# Designing a minibinder for a RimJ/RimL N-acetyltransferase

The target is a RimJ/RimL family protein N-acetyltransferase from Ekhidna.

Target sequence: MKKFYIPLSDDLITLLPMTKEHVLEMRKLSGDADVWTWYTEDLTSPDALQDWMMKRFEESQRGEKMTYAVQLNETGGIIGSSSYGHIDWEEKGIEIGWTWLGKKYIGSGINKHMKFLMLHHAFETMEIERLELRTDELNTRSRKAMEKIGAKHDGTLRNHRSTQGRKRRNTVVYSIIKSEWPEIKTTIFKEF

Starting binder: KKKLTEEEREKIIRMIIINIFQIKTVLEMFKNNGDLSEEEKQILIEFIIKKIKRIEELLKKLQ

Computed backbone of the complex, before any changes:
């Protein structure tokens, strides 16, 4: 069941359920290798981006993920992507991840808008009990960003997976639980 | 009334078109998914209403 795979929006961005047509705009940004430094796949080639899009689209059609294209409201441009995945409706668990932004949007504050929209939807609409965020242990920027939004470190998965076809990574797991969301919303996200 | 530059007018029109396209996206979901829950319908309607209000604000800037 693909419950709650619906657009999310604030004044800055709109998260749209990803379509095959969104890939054309994504190609404008995906050729910059700096975008993929910490991503598990290198999507610099058009073929890699197309394969990624088809996989995510099909996963979303099956209800295994909810992949969003990130649209900037001012320009209409598609500037990145983020997804819900590892969805467990019975235990009310979910992960936010598979996130990338075009290089010029990294560090611009857009990620915080994306996180607010997705956290708000997860806890207040989908009634999630536990939300996970994962990243490479060595990705200091991402770890700090997760801590800044109130996520707590749960552990490290040693030798967890391959990255870009070769080097294995340790994956750190952070979480936010339902009881924590009201305080996070009213403090960390108080301007939202 | 304050005169808009050509660039400002073009930007406002572009923003209106973007909001219209976002509304179209949600309307396609109503058309294509007959099993929307009442809660899902309400959220989508509120999305559309917010975008209509934004379009109204932008239209006033063209006056």

All structures and binding effects here are computed predictions, not experimental measurements.

## 1. Gln22→Glu

Problem: In the starting binder, our reference, Gln22 on helix 1 hydrogen-bonds to target Thr14, Gln71 and Asn73. Is Gln22→Glu predicted to help or hurt binding?

Solution: It hurts badly, leaving no reliable pose. Glutamate keeps the shape but trades a hydrogen-bond donor for a negative charge, which probably disrupts this polar network.

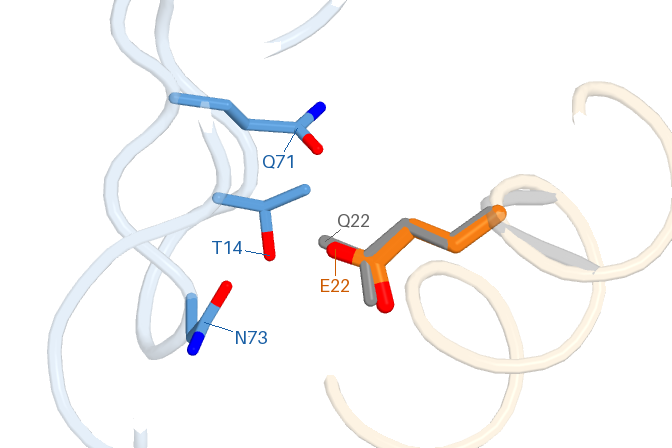
Gln22→Glu overlaid on the reference pose, with the old side chain gray, the new one orange, and target Thr14, Gln71 and Asn73 blue. In every panel, a dashed line is a polar contact in that particular model; the text goes by what most predictions agree on, which may be fewer bonds.

## 2. Phe30→Leu

Problem: Binder Phe30, on helix 1, has no lasting target contact. Is Phe30→Leu favourable or unfavourable for predicted binding?

Solution: Neither; it looks neutral. Leucine also stays clear of the target, so the interface presumably has little to lose. The reference stands.

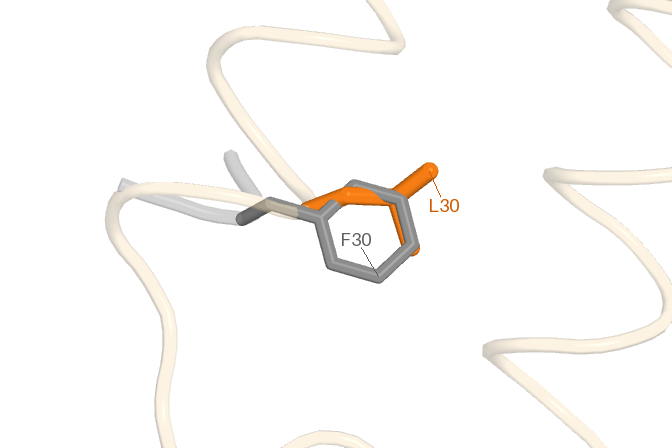
Phe30→Leu, with no target residue near enough to draw.

## 3. Leu44→Trp and Phe47→Leu

Problem: On binder helix 2, Leu44 rests against target Ile6, and Phe47 against target Pro7, Ser9 and Thr14. If we introduce Leu44→Trp and Phe47→Leu, does predicted binding go down?

Solution: Yes, it drops steeply, and the mutant cannot be placed confidently. Tryptophan may crowd the interface, or leucine may underfill the ring's space; the pair cannot tell us which.

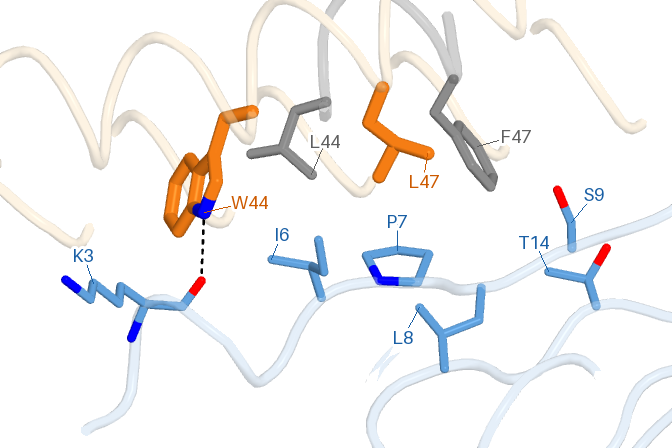
Leu44→Trp and Phe47→Leu near target Ile6, Pro7, Ser9 and Thr14.

## 4. Ile18→Thr and Glu40→Phe

Problem: Binder Ile18, on helix 1, touches target Thr75 and Gly76. Binder Glu40, on helix 2, touches target Phe4 and hydrogen-bonds to its backbone. Claim: the Ile18→Thr, Glu40→Phe mutant and the reference are predicted to bind about equally. True or false?

Solution: False; the mutant does far worse. Thr18 hydrogen-bonds to the target's Gly76 backbone, while Phe40 lies against target Lys3 and Phe4. Losing glutamate's hydrogen bond could be the cost, though neither change is isolated.

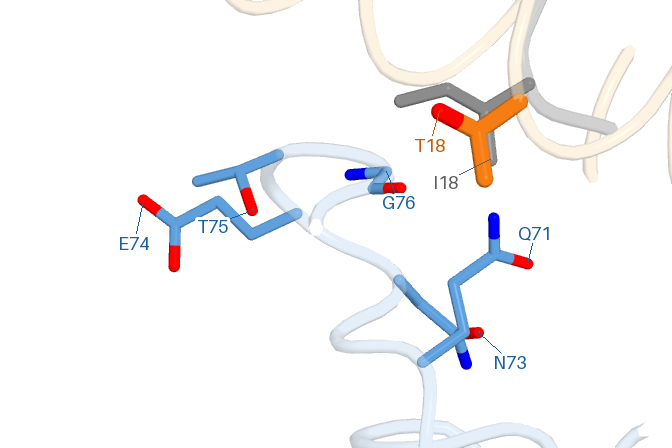
Ile18→Thr beside the target stretch from Gln71 to Gly76.

## 5. Met15→Asn and Met29→Gln

Problem: On binder helix 1, Met15 leans on target Glu74, and Met29 on target Ile6 and Pro7. Do Met15→Asn and Met29→Gln help or hurt predicted binding?

Solution: They hurt greatly, and no dependable pose emerges. Both replace a flexible, oily side chain with a polar amide, so lost hydrophobic packing at either site is plausible.

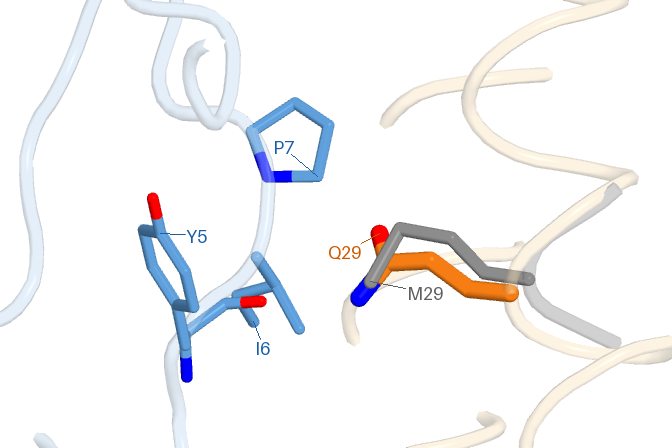
Met29→Gln overlaid on the reference pose, near target Tyr5, Ile6 and Pro7.

## 6. Thr25→Leu and Phe47→Ile

Problem: Binder Thr25, on helix 1, only grazes target Pro7 and Leu16, while binder Phe47 covers target Pro7, Ser9 and Thr14. Are Thr25→Leu and Phe47→Ile predicted to be favourable or unfavourable?

Solution: Strongly unfavourable. Leu25 settles against target Pro7 and Leu16, but Ile47 reaches only target Ile6. The binder shifts: its Met15 and Asn19 meet target Asp11, and its Lys11 and Met15 leave target Glu74. Both mutants lacking the ring at 47 fare poorly, suggesting that it matters, but each carries a second change.

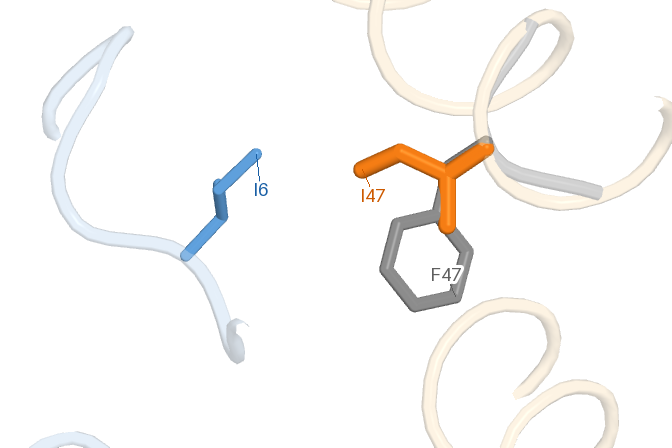
Phe47→Ile near target Ile6, with the old binder overlaid on the new pose.

## 7. Lys11→Thr

Problem: Binder Lys11, on helix 1, lies against target Glu74 and forms a salt bridge with it. If we introduce Lys11→Thr, does predicted binding fall?

Solution: Yes, sharply. Threonine scarcely reaches that glutamate. It is short and uncharged, so the lost salt bridge and packing likely explain the drop.

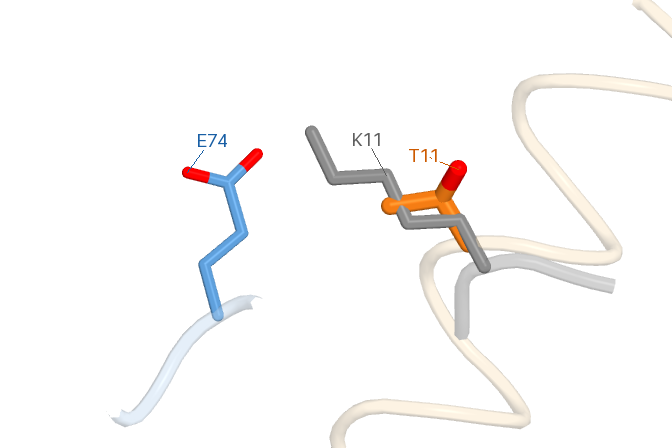
Lys11→Thr beside target Glu74.

## 8. Arg14→His and Glu40→Arg

Problem: Binder Arg14, on helix 1, brushes target Glu74 and Thr75, and binder Glu40 bonds to the target's Phe4 backbone. Claim: Arg14→His with Glu40→Arg leaves predicted binding about equal. True or false?

Solution: False; it is much worse, with no trustworthy pose. Arginine cannot accept a hydrogen bond as glutamate does, which makes position 40 a suspect, although the histidine may contribute.

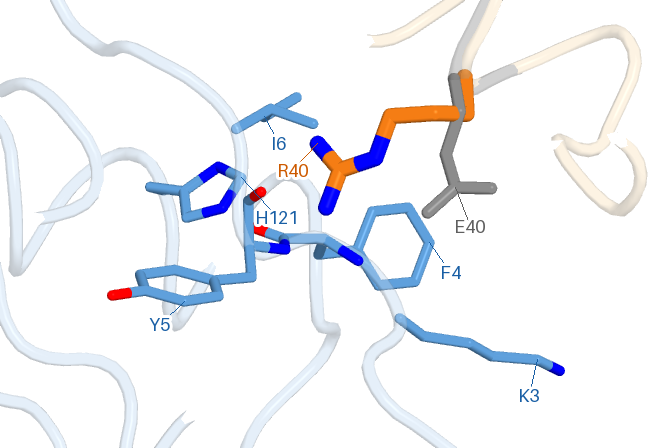
Glu40→Arg overlaid on the reference pose, near target Lys3, Phe4, Tyr5, Ile6 and His121.

## 9. Gln22→Leu

Problem: Binder Gln22 links target Thr14, Gln71 and Asn73 through hydrogen bonds. Does Gln22→Leu help or hurt predicted binding?

Solution: It hurts severely, and the placement becomes uncertain. Leucine's side chain cannot hydrogen-bond at all. Since glutamate also fares badly, the site seems to need a neutral group that both donates and accepts.

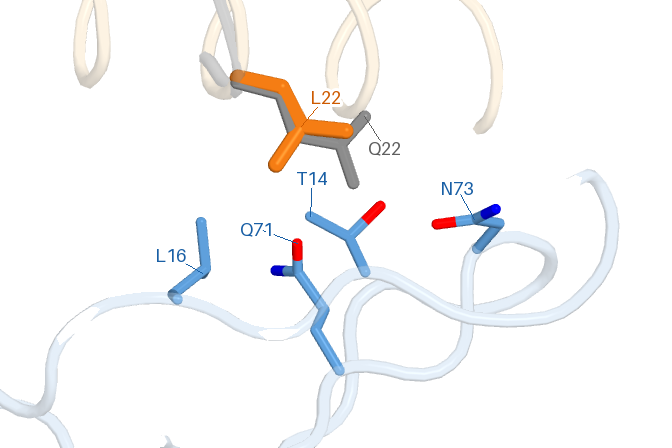
Gln22→Leu overlaid on the reference pose, near target Thr14, Leu16, Gln71 and Asn73.

## 10. Ile18→Val

Problem: Binder Ile18 sits against Thr75 and Gly76 in a target loop. Is Ile18→Val favourable or unfavourable for predicted binding?

Solution: Favourable, and this mutant becomes the reference. Val18 touches target Asn73 and Gly76, and binder Ile43 gains contact with target Phe4. Valine keeps the branch next to the backbone but is one carbon smaller, perhaps letting the loop fit more snugly.

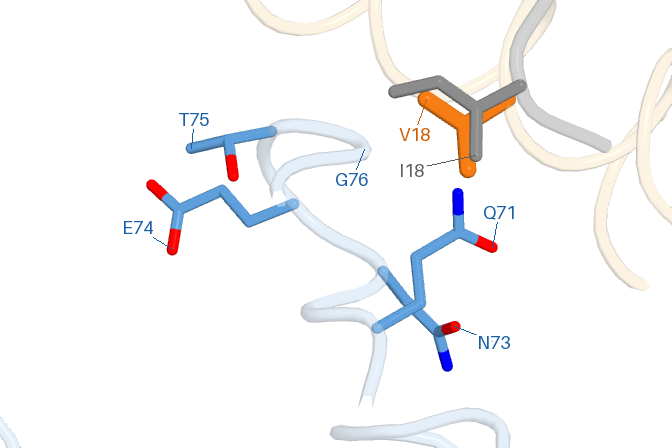
Ile18→Val beside target Gln71, Asn73, Glu74, Thr75 and Gly76.

## 11. Val18→Leu

Problem: Binder Val18 now nestles against target Asn73 and Gly76. If we introduce Val18→Leu, does predicted binding go down?

Solution: Yes, a long way, and no convincing pose remains. Leucine is larger and branches farther from the backbone, so it probably crowds the loop. We keep valine.

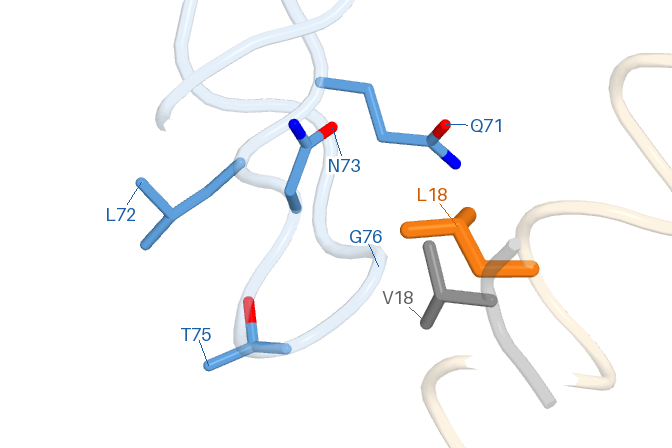
Val18→Leu near target Gln71, Leu72, Asn73, Thr75 and Gly76.

## 12. Lys11→Arg and Gln22→Leu

Problem: Binder Lys11 pairs with target Glu74, and binder Gln22 bonds to target Thr14, Gln71 and Asn73. Claim: the Lys11→Arg, Gln22→Leu mutant should bind about as well as the reference. True or false?

Solution: False; it is predicted to be far worse and has no secure placement. Gln22→Leu was damaging alone and could explain everything, so we learn little about arginine, which preserves the positive charge.

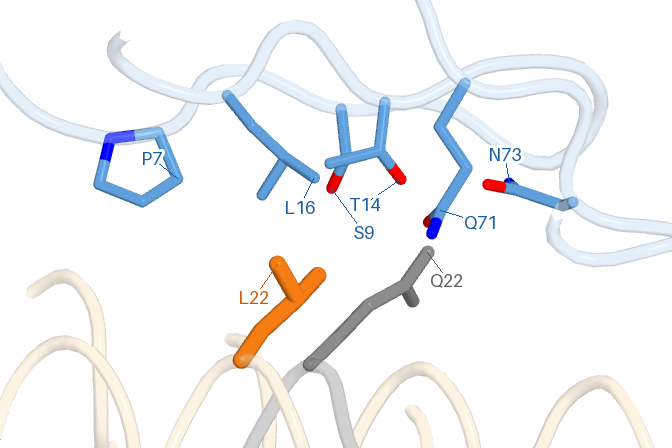
Gln22→Leu among target Pro7, Ser9, Thr14, Leu16, Gln71 and Asn73.

## 13. Asn19→Arg and Glu39→Leu

Problem: Binder Asn19, on helix 1, makes no consistent target contact, while binder Glu39, on helix 2, touches target Phe4. Do Asn19→Arg and Glu39→Leu help or hurt predicted binding?

Solution: They help, and both join Val18 in the new reference. Arg19 hydrogen-bonds to the target's Asn73 backbone, and Leu39 grazes target Thr125. Binder Ile43 trades target Phe4 for Thr125. Arginine's long reach offers an appealing explanation, but the credit belongs to the pair.

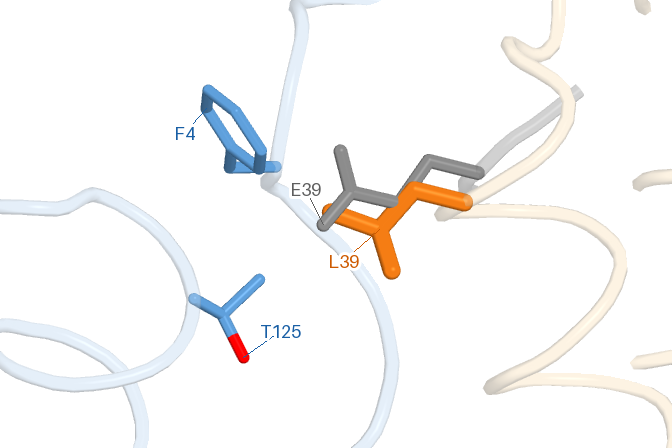
Glu39→Leu near target Phe4 and Thr125.

## 14. Ile43→Leu

Problem: Binder Ile43, on helix 2, contacts target Ile6 and Thr125. Is Ile43→Leu predicted to be favourable or unfavourable?

Solution: Neither; it looks neutral. Leucine keeps both contacts, suggesting that hydrophobic bulk matters more here than branching. The reference retains isoleucine.

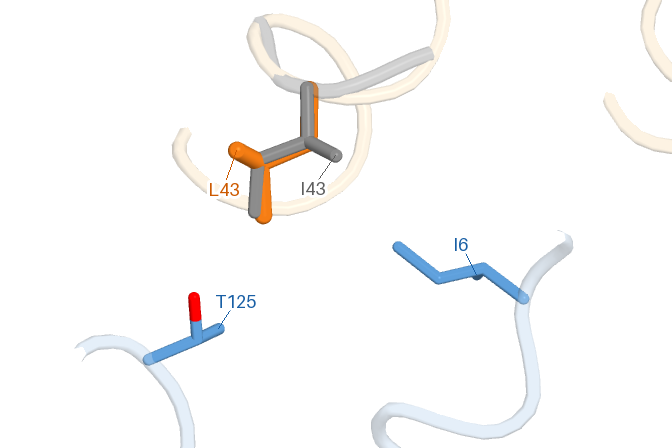
Ile43→Leu beside target Ile6 and Thr125.

## 15. Gln42→Lys and Lys61→Met

Problem: Binder Gln42 and Lys61, both on helix 2, make no persistent target contact. If we introduce Gln42→Lys and Lys61→Met, does predicted binding drop?

Solution: No, it holds steady. The replacements also stay off the interface, which probably explains the indifference. Neither is carried forward.

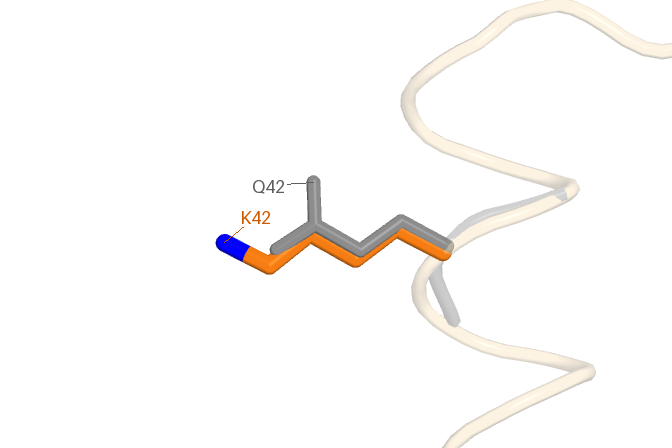
Gln42→Lys, with no target residue within drawing range.

## 16. Arg14→Asn

Problem: In the current reference, binder Arg14 rests on target Thr75. Claim: the Arg14→Asn mutant and the reference are predicted to bind about equally. True or false?

Solution: True, so arginine stays. Asn14 hydrogen-bonds to the target's Thr75 backbone and binder Leu39 closes on target Thr125, but binder Val18 loses target Asn73. These gains and losses may cancel: a new hydrogen bond need not bring an improvement.

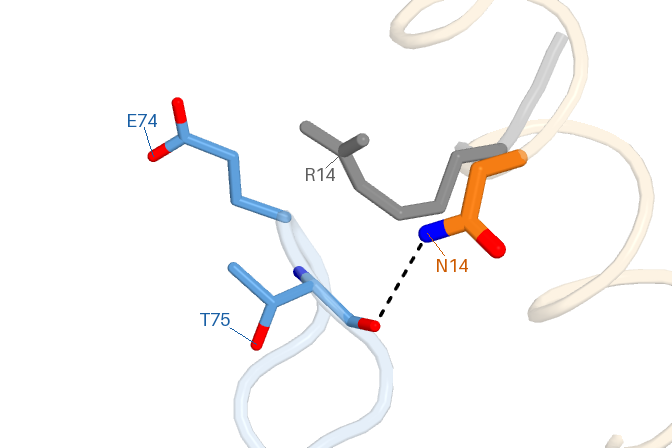
Arg14→Asn near target Glu74 and Thr75.

## 17. Phe47→Tyr

Problem: Binder Phe47 spreads across target Pro7, Ser9 and Thr14. Does Phe47→Tyr help or hurt predicted binding?

Solution: Neither, and the reference stands. Tyrosine touches the same residues, and its hydroxyl brings no evident benefit. This fits the idea that the broad aromatic ring is what counts.

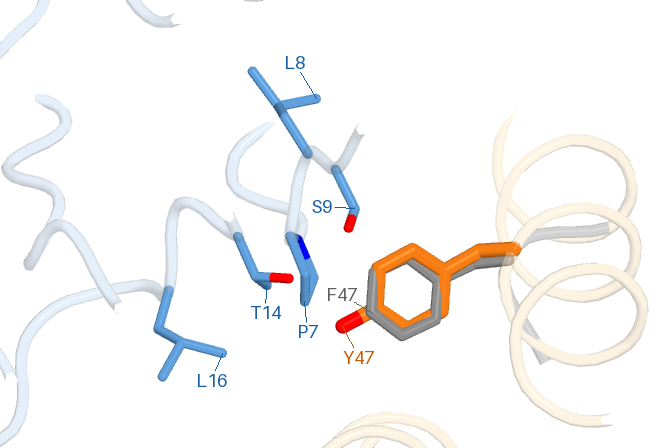
Phe47→Tyr near target Pro7, Leu8, Ser9, Thr14 and Leu16.

## 18. Val18→Thr

Problem: Binder Val18 contacts target Asn73 and Gly76. Is Val18→Thr favourable or unfavourable for predicted binding?

Solution: Neither, so valine remains. Threonine keeps only the Gly76 contact, but it closely matches valine's shape, suggesting that size and branching outweigh polarity here. This also points toward Glu40→Phe as the trouble in mutant 4, although the rest of the binder differs.

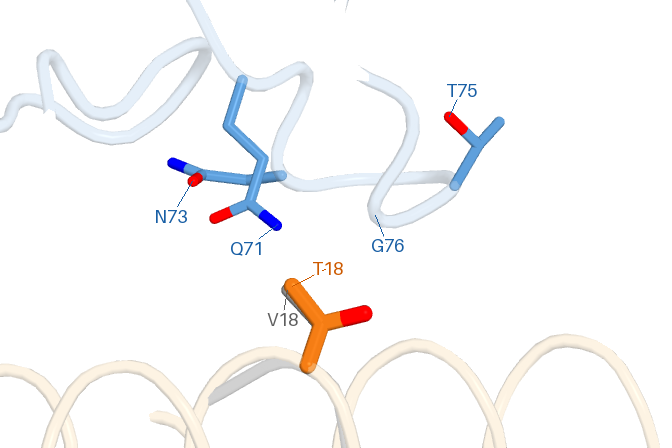
Val18→Thr beside target Gln71, Asn73, Thr75 and Gly76.

## What the target wants from a binder

The best design is mutant 13, carrying Ile18→Val, Asn19→Arg and Glu39→Leu. It has a confidently modelled interface and is predicted to bind far better than the starting binder.

Final binder: KKKLTEEEREKIIRMIIVRIFQIKTVLEMFKNNGDLSELEKQILIEFIIKKIKRIEELLKKLQ

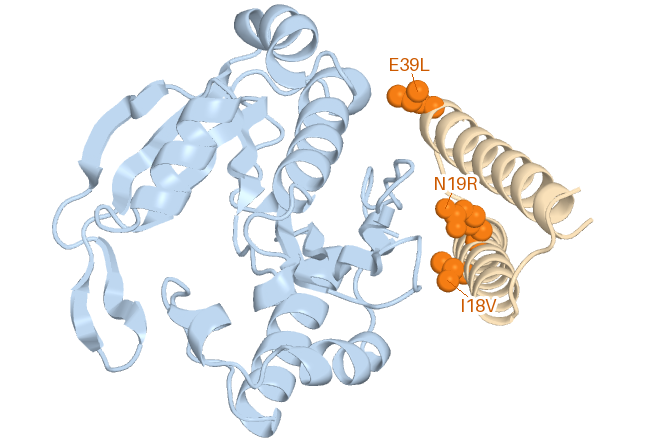
The final complex, with the target pale blue, the binder pale orange, and side chains that differ from the start as orange spheres.

On binder helix 1, the predictions favor a glutamine at 22 to bond with target Thr14, Gln71 and Asn73, and a lysine at 11 to pair with target Glu74. Position 18 suits a small side chain branched next to the backbone, valine or threonine. Arg19, which reaches the target's Asn73 backbone, is favored together with Leu39 on helix 2.

Along the target's N-terminal stretch, they favor an aromatic ring at binder position 47, hydrophobic packing against Ile6 from binder Met29, Leu44 and either isoleucine or leucine at 43, and binder Glu40 bonding to the Phe4 backbone. The case for Met15, Met29, Glu40 and Leu44, and for needing the ring, rests on paired changes. Binder Lys51 also hydrogen-bonds to target Ser9 and Thr14, but is untested.

The predictions argue against glutamate or leucine at binder position 22, threonine at 11 and leucine at 18. Less conclusively, they discourage losing the ring at 47, replacing Glu40, enlarging Leu44 or making the two methionines polar.